# A Minibinder Against a Carboxypeptidase Regulatory-Like Domain

The starting design is a helical minibinder of 94 residues that lays its fifth helix across a carboxypeptidase regulatory-like domain-containing protein from Pirellulaceae. The target sequence may be just one domain of that protein.

Target: MTGVVTKDGEPLGSVMVFFMPDPEKGNDGSMSRATTDSEGRYSLVFTGDGSTPGAVVGWHCVTVEDIASENFRGAGRPPEPRVGGVYMDPSHTPLKVEVVDGEQTIDLEVVGK

Starting design: SLRPFERALRIFERPGGPKEGLAYLRENADRFTERMPEADRRRFRELIERAERGEATFADMREMARIAAKYYPPPDNAFFREFGLLIWYRLRRQ

Predicted complex (target, then binder):
Amino acid sequence: MTGVVTKDGEPLGSVMVFFMPDPEKGNDGSMSRATTDSEGRYSLVFTGDGSTPGAVVGWHCVTVEDIASENFRGAGRPPEPRVGGVYMDPSHTPLKVEVVDGEQTIDLEVVGK
Amino acid sequence: SLRPFERALRIFERPGGPKEGLAYLRENADRFTERMPEADRRRFRELIERAERGEATFADMREMARIAAKYYPPPDNAFFREFGLLIWYRLRRQ
């Protein structure tokens, strides 16, 4: 399960995504995660073993967290996060997606302002 | 090593796991906090206790994971995002 993360149409590199089965939609199981590359591309693996590709079938809440600021090692202040706090909170994220059986591409768009 | 934290995640993922997972964290707190200075050890334990009382928020679990992450270099520190989110996810579903 793969896709691209964009913000306002531009690829977002160095963000971490989590796909969490949505219990309000009757879905249960392990989370999946990925980190995007410089072109905003991600490929999910299950959190348990960290190496099995994919996600459970069903509806997911998706969080996006900007990790570029945490890896900042310059002398100045870290850059401001590119992703609003609502996307980082699993209780409030607007990103809801349905994972289906088989090969699937799910693109995620984060809206800035 | 990350092994105790990885074991904690597996417990939280089991049916009935949140109660057992919190007990595992509390009962083994010395192991989980062995790299931490006293202030961080105290705060980490406080956050587990809040979770046991049903009072923990998402921010609390994120803080707990971030405290632990300070003592692991990349890429191991990224594990603690998964750790914090999974614990919160399982606690929310109780």
């Amino acid at each position: 399960m793969t896709g691209v993360v964009t913000k306002d149409g531009e690829p977002l590199g160095s963000v971490m995504v989590f796909f969490m089965p949505d219990p309000e939609k009757g879905n249960d199981g392990s989370m999946s995660r990925a980190t995007t590359d410089s072109e905003g591309r991600y490929s999910l693996v299950f959190t348990g073993d960290g190496s099995t590709p994919g996600a459970v079938v069903g509806w997911h809440c998706v969080t996006v967290e900007d990790i570029a600021s945490e890896n900042f090692r310059g002398a100045g202040r870290p850059p401001e996060p590119r992703v609003g706090g609502v996307y980082m909170d699993p209780s409030h994220t607007p990103l809801k997606v349905e994972v289906v059986d088989g090969e699937q591409t799910i693109d995620l768009e984060v809206v800035g302002k | 090593s990350l092994r105790p934290f990885e074991r904690a995640l597996r417990i939280f993922e089991r049916p009935g796991g949140p109660k057992e997972g919190l007990a595992y964290l509390r009962e083994n707190a010395d192991r989980f906090t062995e790299r931490m200075p006293e202030a961080d050890r105290r705060r980490f334990r406080e956050l587990i206790e809040r979770a046991e009382r049903g009072e923990a928020t998402f921010a609390d679990m994120r803080e707990m994971a971030r405290i632990a992450a300070k003592y692991y270099p990349p890429p191991d520190n990224a594990f603690f995002r998964e750790f914090g989110l999974l614990i919160w996810y399982r606690l929310r579903r109780q």

All structures and binding changes described here are computed, and none has been checked by measurement.

Binder helix 5 covers a nonpolar patch formed by target Met16, Phe18, Met31 and Pro90, and makes salt bridges to target Asp28, Arg33, Glu65 and Glu70. Helix 4 adds contacts through binder Phe58 and Arg66. Below, residues belong to the binder unless marked as the target's. Each mutant is built from and compared with the current lead, the best design so far.

## Mutant 1: p.Gly84Val and p.Leu86Ser

In helix 5, Gly84 has no consistent target contact, while Leu86 rests against target Met31. After these edits, the binder is predicted to bind about as before, and neither is kept. Val84 finds no partner and Ser86 only grazes the methionine, which suggests that the leucine's packing is dispensable here.

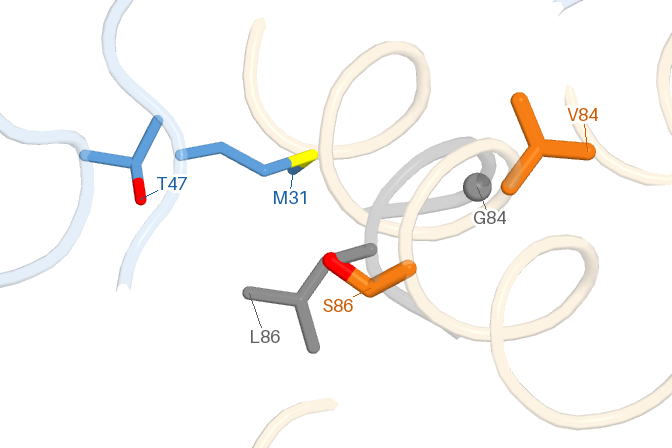
Edits p.Leu86Ser and p.Gly84Val with target Met31 and Thr47, showing old side chains in gray, new ones in orange and target residues in blue. In every panel, a dashed line is a polar contact in that particular model; a bond that most other predictions lack is treated as absent in the text.

## Mutant 2: p.Glu13Gln and p.Leu86Tyr

Glu13, in helix 1, brushes target Ser30 and Thr47, and Leu86 lies on target Met31. For binding, the pair is predicted to be detrimental. The mutant cannot be placed reliably on the target. A tyrosine ring may crowd the methionine, although the lost charge at position 13 could also matter.

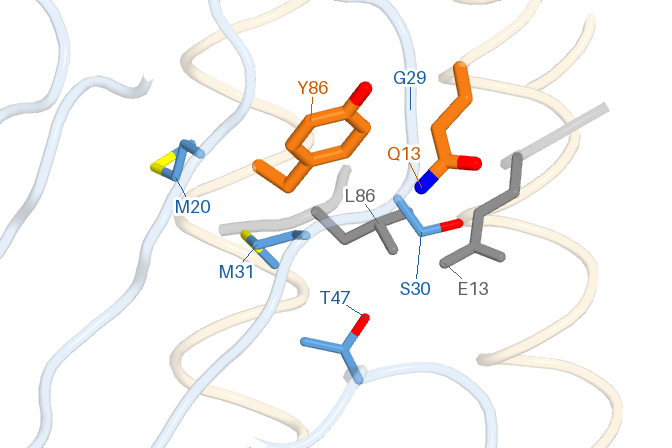
Edits p.Glu13Gln and p.Leu86Tyr with target Ser30, Met31 and Thr47.

## Mutant 3: p.Glu82Val and p.Tyr89His

In helix 5, Glu82 touches target Phe18 and Thr47 and pairs with target Arg33. Tyr89 hydrogen-bonds to the backbone of target Pro21 and leans on target Pro23. The model estimates that the edits diminish binding. No dependable arrangement emerges. Valine is a poor helix former and histidine reaches less far than tyrosine, so either could be responsible.

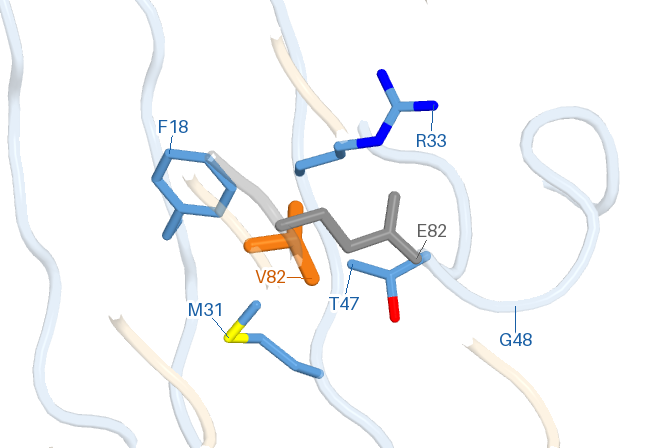
Edit p.Glu82Val with target Phe18, Arg33 and Thr47.

## Mutant 4: p.Phe58Gln and p.Leu86Ser

Phe58, in helix 4, sits against target Met88, Asp89 and Pro90, and Leu86 meets target Met31. Once edited, the binder is expected to grip more loosely than the current lead. Its placement is uncertain. Since serine at 86 is tolerated in mutant 1, losing the aromatic ring at 58 is the likelier cause.

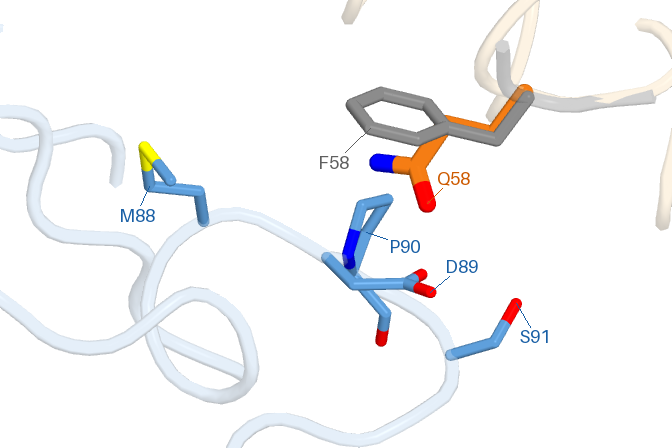
Edit p.Phe58Gln, overlaid on the earlier design's pose, with target Met88, Asp89 and Pro90.

## Mutant 5: p.Arg10His and p.Tyr89Ser

Arg10, in helix 1, skims target Gly48, while Tyr89 engages target Pro21 and Pro23. One would expect this mutant to bind more weakly than the current lead. No clear binding geometry results. Serine is probably too short to reach the prolines, though its effect cannot be separated from the histidine's.

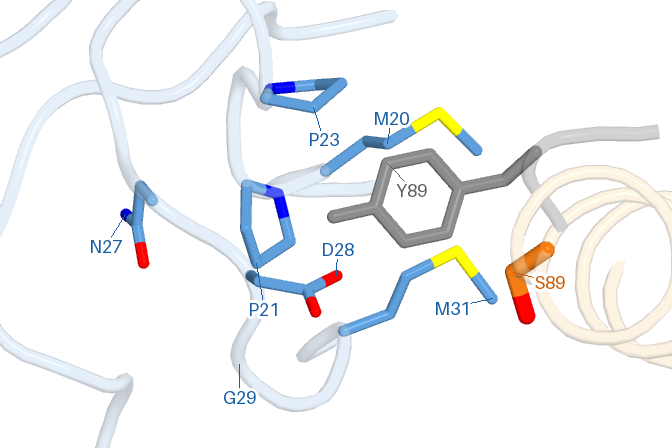
Edit p.Tyr89Ser with target Met20, Pro21 and Pro23.

## Mutant 6: p.Pro4Leu and p.Arg7Glu

Pro4 and Arg7 lie early in helix 1, neither in regular contact with the target. The predicted outcome is a gain of affinity, and this mutant becomes the current lead. Leu4 and Glu7 also lack target partners, so their contacts do not explain the gain. The helix may be steadier, since leucine favors helices and glutamate suits their amino-terminal ends.

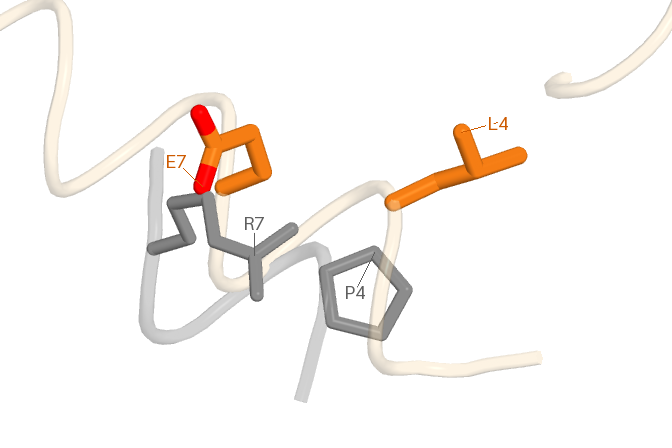
Edits p.Pro4Leu and p.Arg7Glu, with no target residue near enough to draw.

## Mutant 7: p.Arg62Lys and p.Asn77Ser

In the current lead, Arg62 of helix 4 forms a salt bridge with target Glu65, and Asn77 of helix 5 lightly touches target Met16, Ile67 and Glu70. After these edits, the binder is predicted to bind far more loosely. Its position is unresolved. Both replacements are chemically similar but shorter, and may fall short of the target's glutamates.

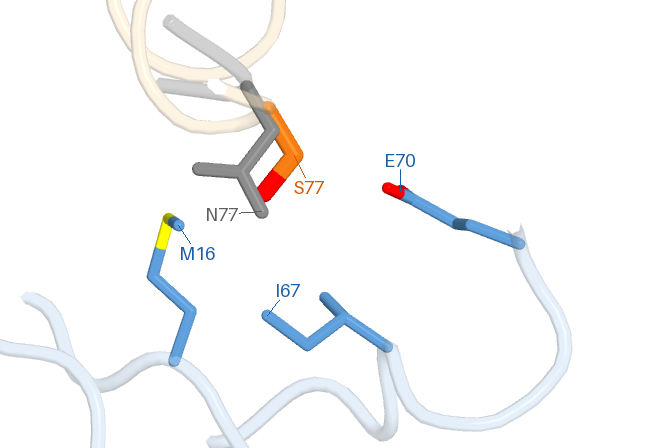
Edit p.Asn77Ser with target Met16, Ile67 and Glu70.

## Mutant 8: p.Glu82Thr and p.Arg93Ile

Glu82 contacts target Phe18, Arg33 and Thr47, while Arg93, late in helix 5, pairs with target Asp28. For binding, the combination is computed to be detrimental.

Thr82 lies against target Met16 and Phe18, and Ile93 just reaches target Pro23 and Asp28. Both positions lose their salt bridges, as do Arg62 (to target Glu65) and Asp76 (to target Arg33). New contacts, including a hydrogen bond from Glu13 to target Thr47, apparently fail to compensate.

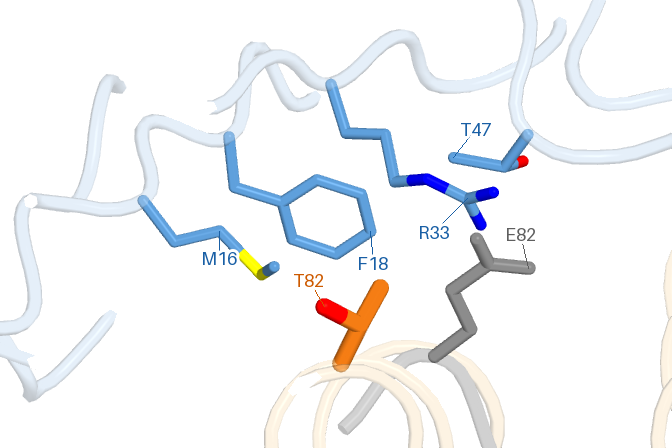
Edit p.Glu82Thr with target Met16, Phe18, Arg33 and Thr47.

## Mutant 9: p.Glu82Leu and p.Leu85Ile

Glu82 and Leu85, a helical turn apart, both touch target Phe18, and Leu85 also meets target Met31 and Pro90. The model estimates that these edits greatly diminish binding. It yields no trustworthy complex. Both new residues are nonpolar, which suggests that this patch demands a particular shape as well as hydrophobicity.

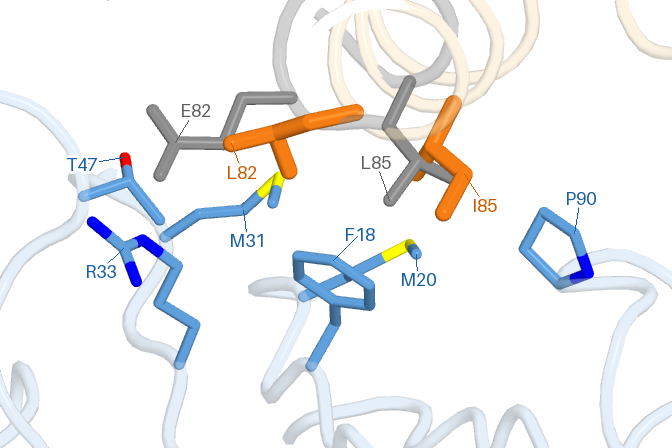
Edits p.Glu82Leu and p.Leu85Ile with target Phe18, Met31, Arg33 and Pro90.

## Mutant 10: p.Phe58Tyr and p.Asp76Glu

Phe58 rests on target Asp89 and Pro90, and Asp76, in helix 5, pairs with target Arg33. Once edited, the binder is expected to grip far more loosely than the current lead. Its contacts cannot be assigned. Either the added hydroxyl or the longer acidic side chain could upset a close fit.

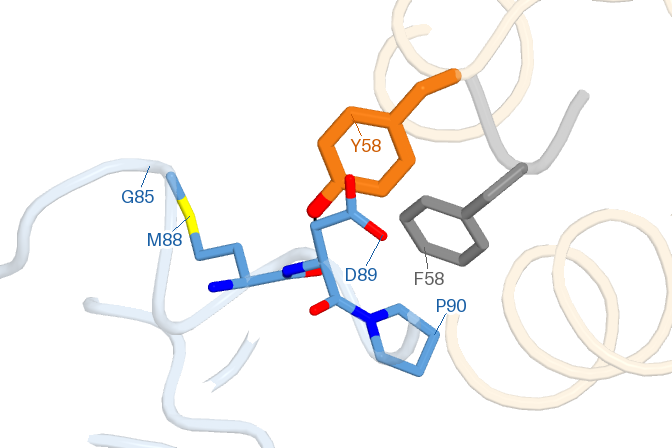
Edit p.Phe58Tyr with target Met88, Asp89 and Pro90.

## Mutant 11: p.Arg62His and p.Glu82Met

Arg62 and Glu82 form salt bridges with target Glu65 and Arg33, respectively. One would expect this mutant to bind more weakly than the current lead.

His62, shorter and mostly uncharged, scarcely reaches target Glu65. Met82 still touches target Phe18 and Thr47, but target Arg33 loses its contacts with position 82, Asp76 and Ala78. These combined losses may account for the decline.

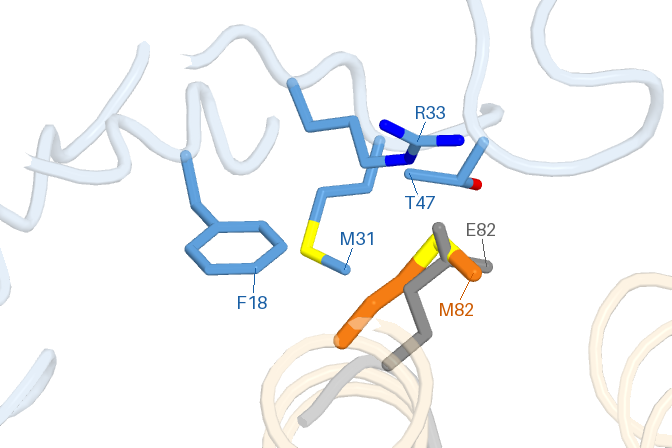
Edit p.Glu82Met with target Phe18, Arg33 and Thr47.

## Mutant 12: p.Arg81Asn and p.Tyr89Trp

Arg81, in helix 5, stretches over target Met16 and Phe18 and pairs with target Glu65 and Glu70. Tyr89 hydrogen-bonds to the backbone of target Pro21. The predicted outcome is a large loss of affinity. No reliable placement is found. Asparagine lacks arginine's length and charge, and tryptophan lacks tyrosine's hydroxyl, so both may contribute.

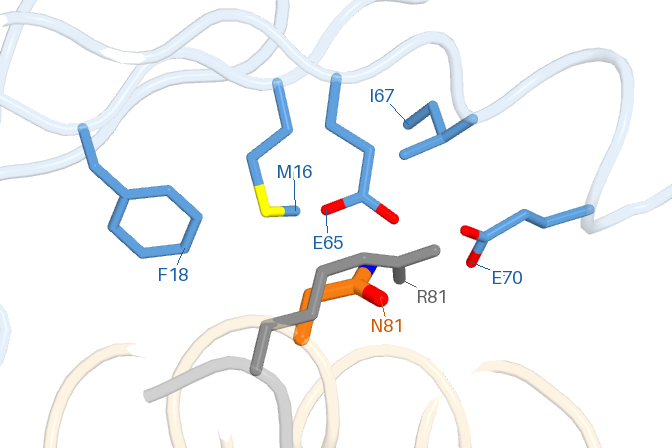
Edit p.Arg81Asn with target Met16, Phe18, Glu65 and Glu70.

## Mutant 13: p.Asp76Glu and p.Leu85Val

Asp76 pairs with target Arg33, and Leu85 nestles among target Phe18, Met31 and Pro90. After these edits, the binder is predicted to bind much more loosely. The complex is poorly defined. Valine may underfill the patch or weaken the helix, but p.Asp76Glu, shared with mutant 10, is also suspect.

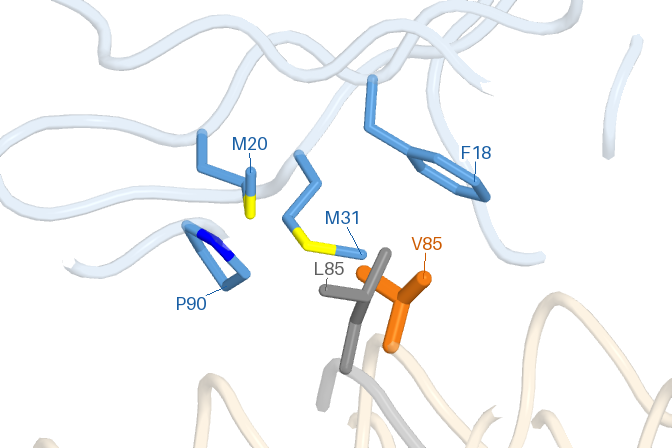
Edit p.Leu85Val with target Phe18, Met20, Met31 and Pro90.

## Mutant 14: p.Asp76Glu and p.Leu85Lys

Asp76, the partner of target Arg33, is lengthened again, while Leu85 on the nonpolar patch gives way to a charged residue. For binding, this is predicted to be detrimental. The binder's location is again unclear. Burying a charge is probably costly, yet the decline is smaller than with valine, perhaps because lysine's long chain better imitates leucine.

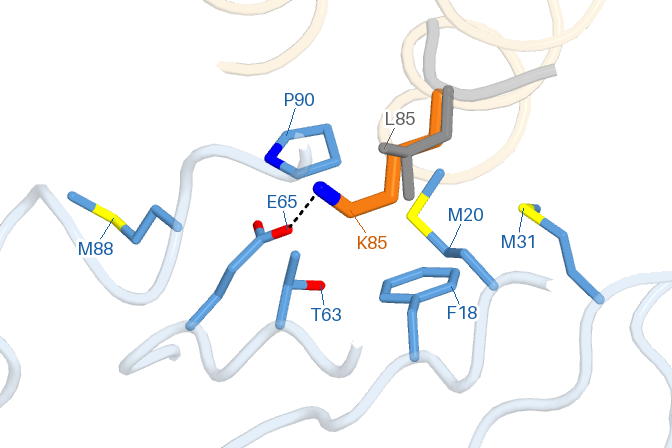
Edit p.Leu85Lys with target Phe18, Met31, Glu65 and Pro90.

## Mutant 15: p.Thr57Ser and p.Glu82Leu

Thr57 lies in a loop without a regular target partner, and Glu82 contacts target Phe18, Arg33 and Thr47. The model estimates that the edits sharply diminish binding. No convincing arrangement appears. Together with mutant 9, this hints that a bulky, branched residue fits poorly at 82, though neither mutant isolates it.

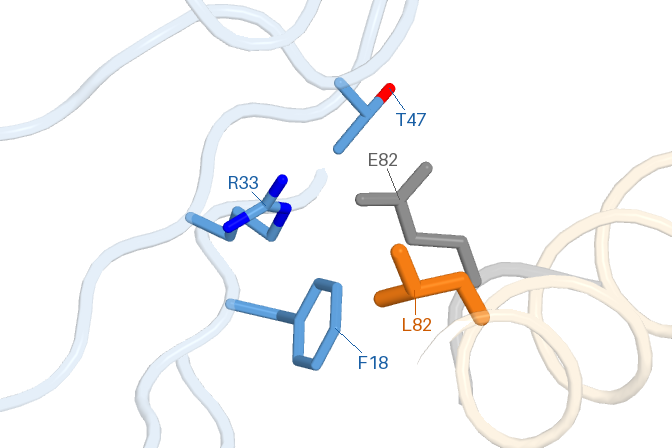
Edit p.Glu82Leu, overlaid on the earlier design's pose, with target Phe18, Arg33 and Thr47.

## Mutant 16: p.Glu7Leu and p.Arg31Tyr

Neither Glu7 in helix 1 nor Arg31 in helix 2 consistently touches the target. Once edited, the binder is expected to grip far more loosely than the current lead. There is no dependable complex, and contacts offer no explanation. Exchanging two charges for more hydrophobic groups might disturb the binder's own fold.

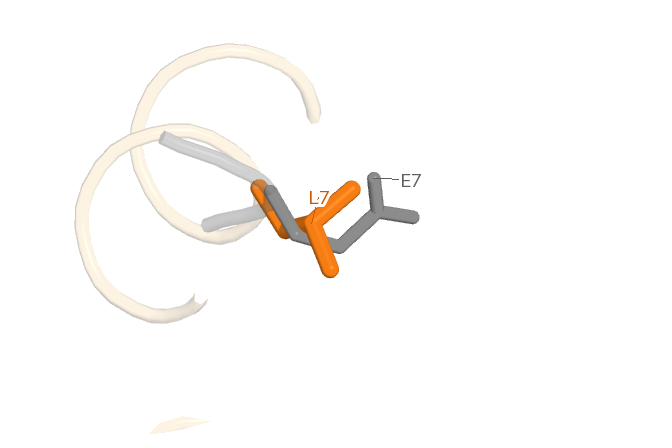
Edit p.Glu7Leu, with no target residue near enough to draw.

## Mutant 17: p.Glu82Ala and p.Arg90Lys

Glu82 lies against target Phe18 and Thr47 and pairs with target Arg33. Arg90, also in helix 5, has no lasting target contact in the current lead. One would expect this mutant to bind far more tightly, and it becomes the current lead.

Ala82 settles against target Phe18 and Met31, while Lys90 has no steady partner. The binder shifts, bringing Leu9 of helix 1 onto target Thr47 and letting Glu13 hydrogen-bond to target Ser30. In exchange, Phe58 leaves target Pro90, Trp88 leaves target Ser91, and Asp76 loses its salt bridge to target Arg33. Small, helix-favoring alanine plausibly permits a closer fit, although a contribution from the lysine cannot be excluded.

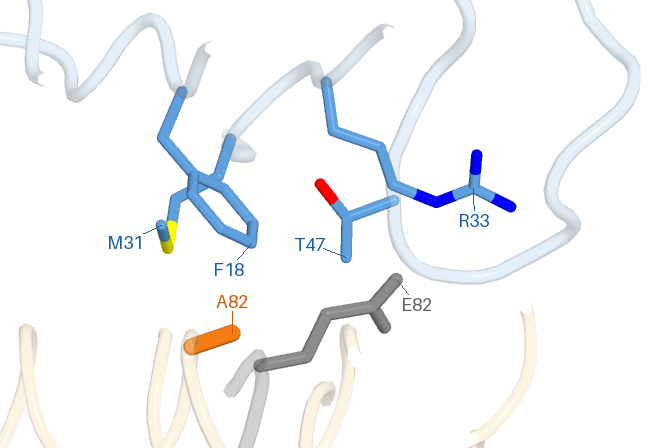
Edit p.Glu82Ala with target Phe18, Met31, Arg33 and Thr47.

## Mutant 18: p.Glu13Tyr and p.Tyr89Arg

Glu13 now hydrogen-bonds to target Ser30 and the backbone of target Met31. Tyr89 sits among target Met20, Pro23, Pro90 and Ser91 and hydrogen-bonds to target Asp22. The predicted outcome is a large loss of affinity. The mutant has no well-defined position. Tyrosine probably cannot reproduce the carboxylate's hydrogen bonds, and arginine may pack less well than the ring it replaces.

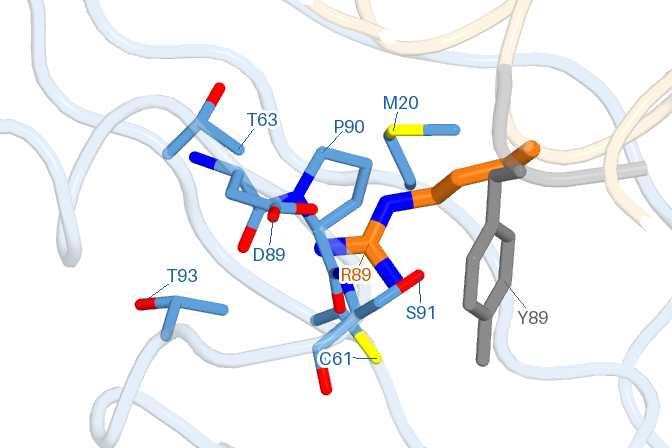
Edit p.Tyr89Arg, overlaid on the earlier design's pose, with target Met20, Pro90 and Ser91.

## Mutant 19: p.Arg81Ala and p.Lys90Tyr

Arg81 covers target Met16 and Phe18 and bridges to target Glu65 and Glu70, whereas Lys90 has no regular partner. After these edits, the binder is predicted to bind far more loosely. No credible complex emerges. Alanine can supply neither arginine's reach nor its salt bridges, making it the likelier cause, though the tyrosine is not tested alone.

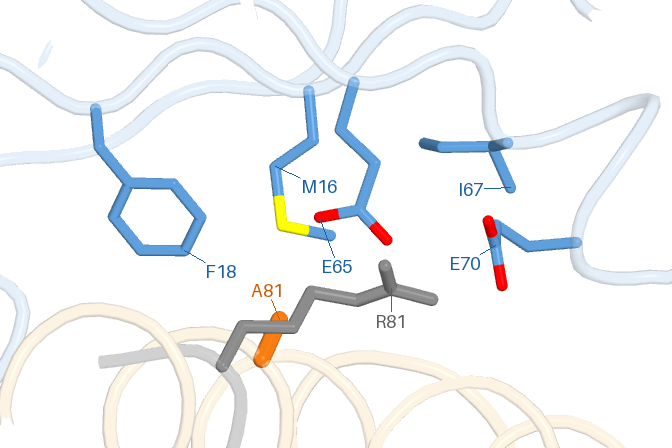
Edit p.Arg81Ala with target Met16, Phe18, Glu65 and Glu70.

## What the target wants from a binder

The best design is mutant 17, which carries p.Pro4Leu, p.Arg7Glu, p.Glu82Ala and p.Arg90Lys. Its interface is modelled with confidence, and it is predicted to bind far better than the starting design.

Final design: SLRLFEEALRIFERPGGPKEGLAYLRENADRFTERMPEADRRRFRELIERAERGEATFADMREMARIAAKYYPPPDNAFFRAFGLLIWYKLRRQ

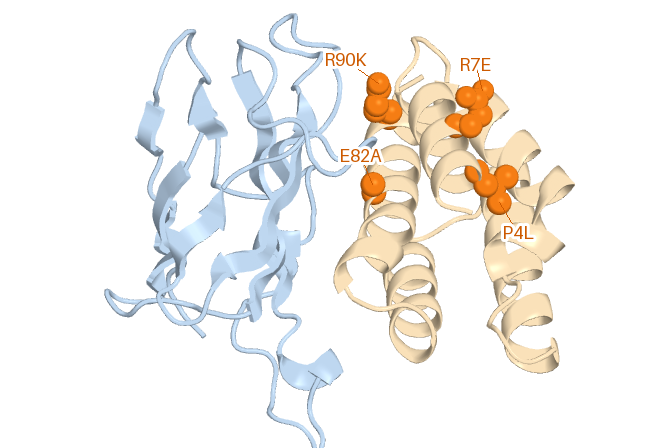
The whole final complex, with the target pale blue, the binder pale orange and side chains that differ from the start as orange spheres.

The predictions favor a helix that fits closely over the target's nonpolar patch. Arginine at 81 combines packing on target Met16 and Phe18 with salt bridges to target Glu65 and Glu70. Position 82 appears best kept small, even at the cost of a salt bridge. Leucine at 85 covers target Phe18, Met20, Met31 and Pro90, and tyrosine at 89 supplies both a ring and a hydrogen bond.

Around this core, the predictions favor phenylalanine at 58, arginine at 62 facing target Glu65, and polar residues that hydrogen-bond, with Glu13 reaching target Ser30 and Asn77 reaching target Glu70. Leu4 and Glu7 are favored as a pair despite making no steady target contact.

Because every mutant carries two edits, preferences at single positions remain inferences. Within that limit, the predictions argue against shortening Arg81, placing branched or bulky nonpolar residues at 82, lengthening Asp76, or replacing Phe58, Arg62, Leu85 or Tyr89, even with close chemical relatives.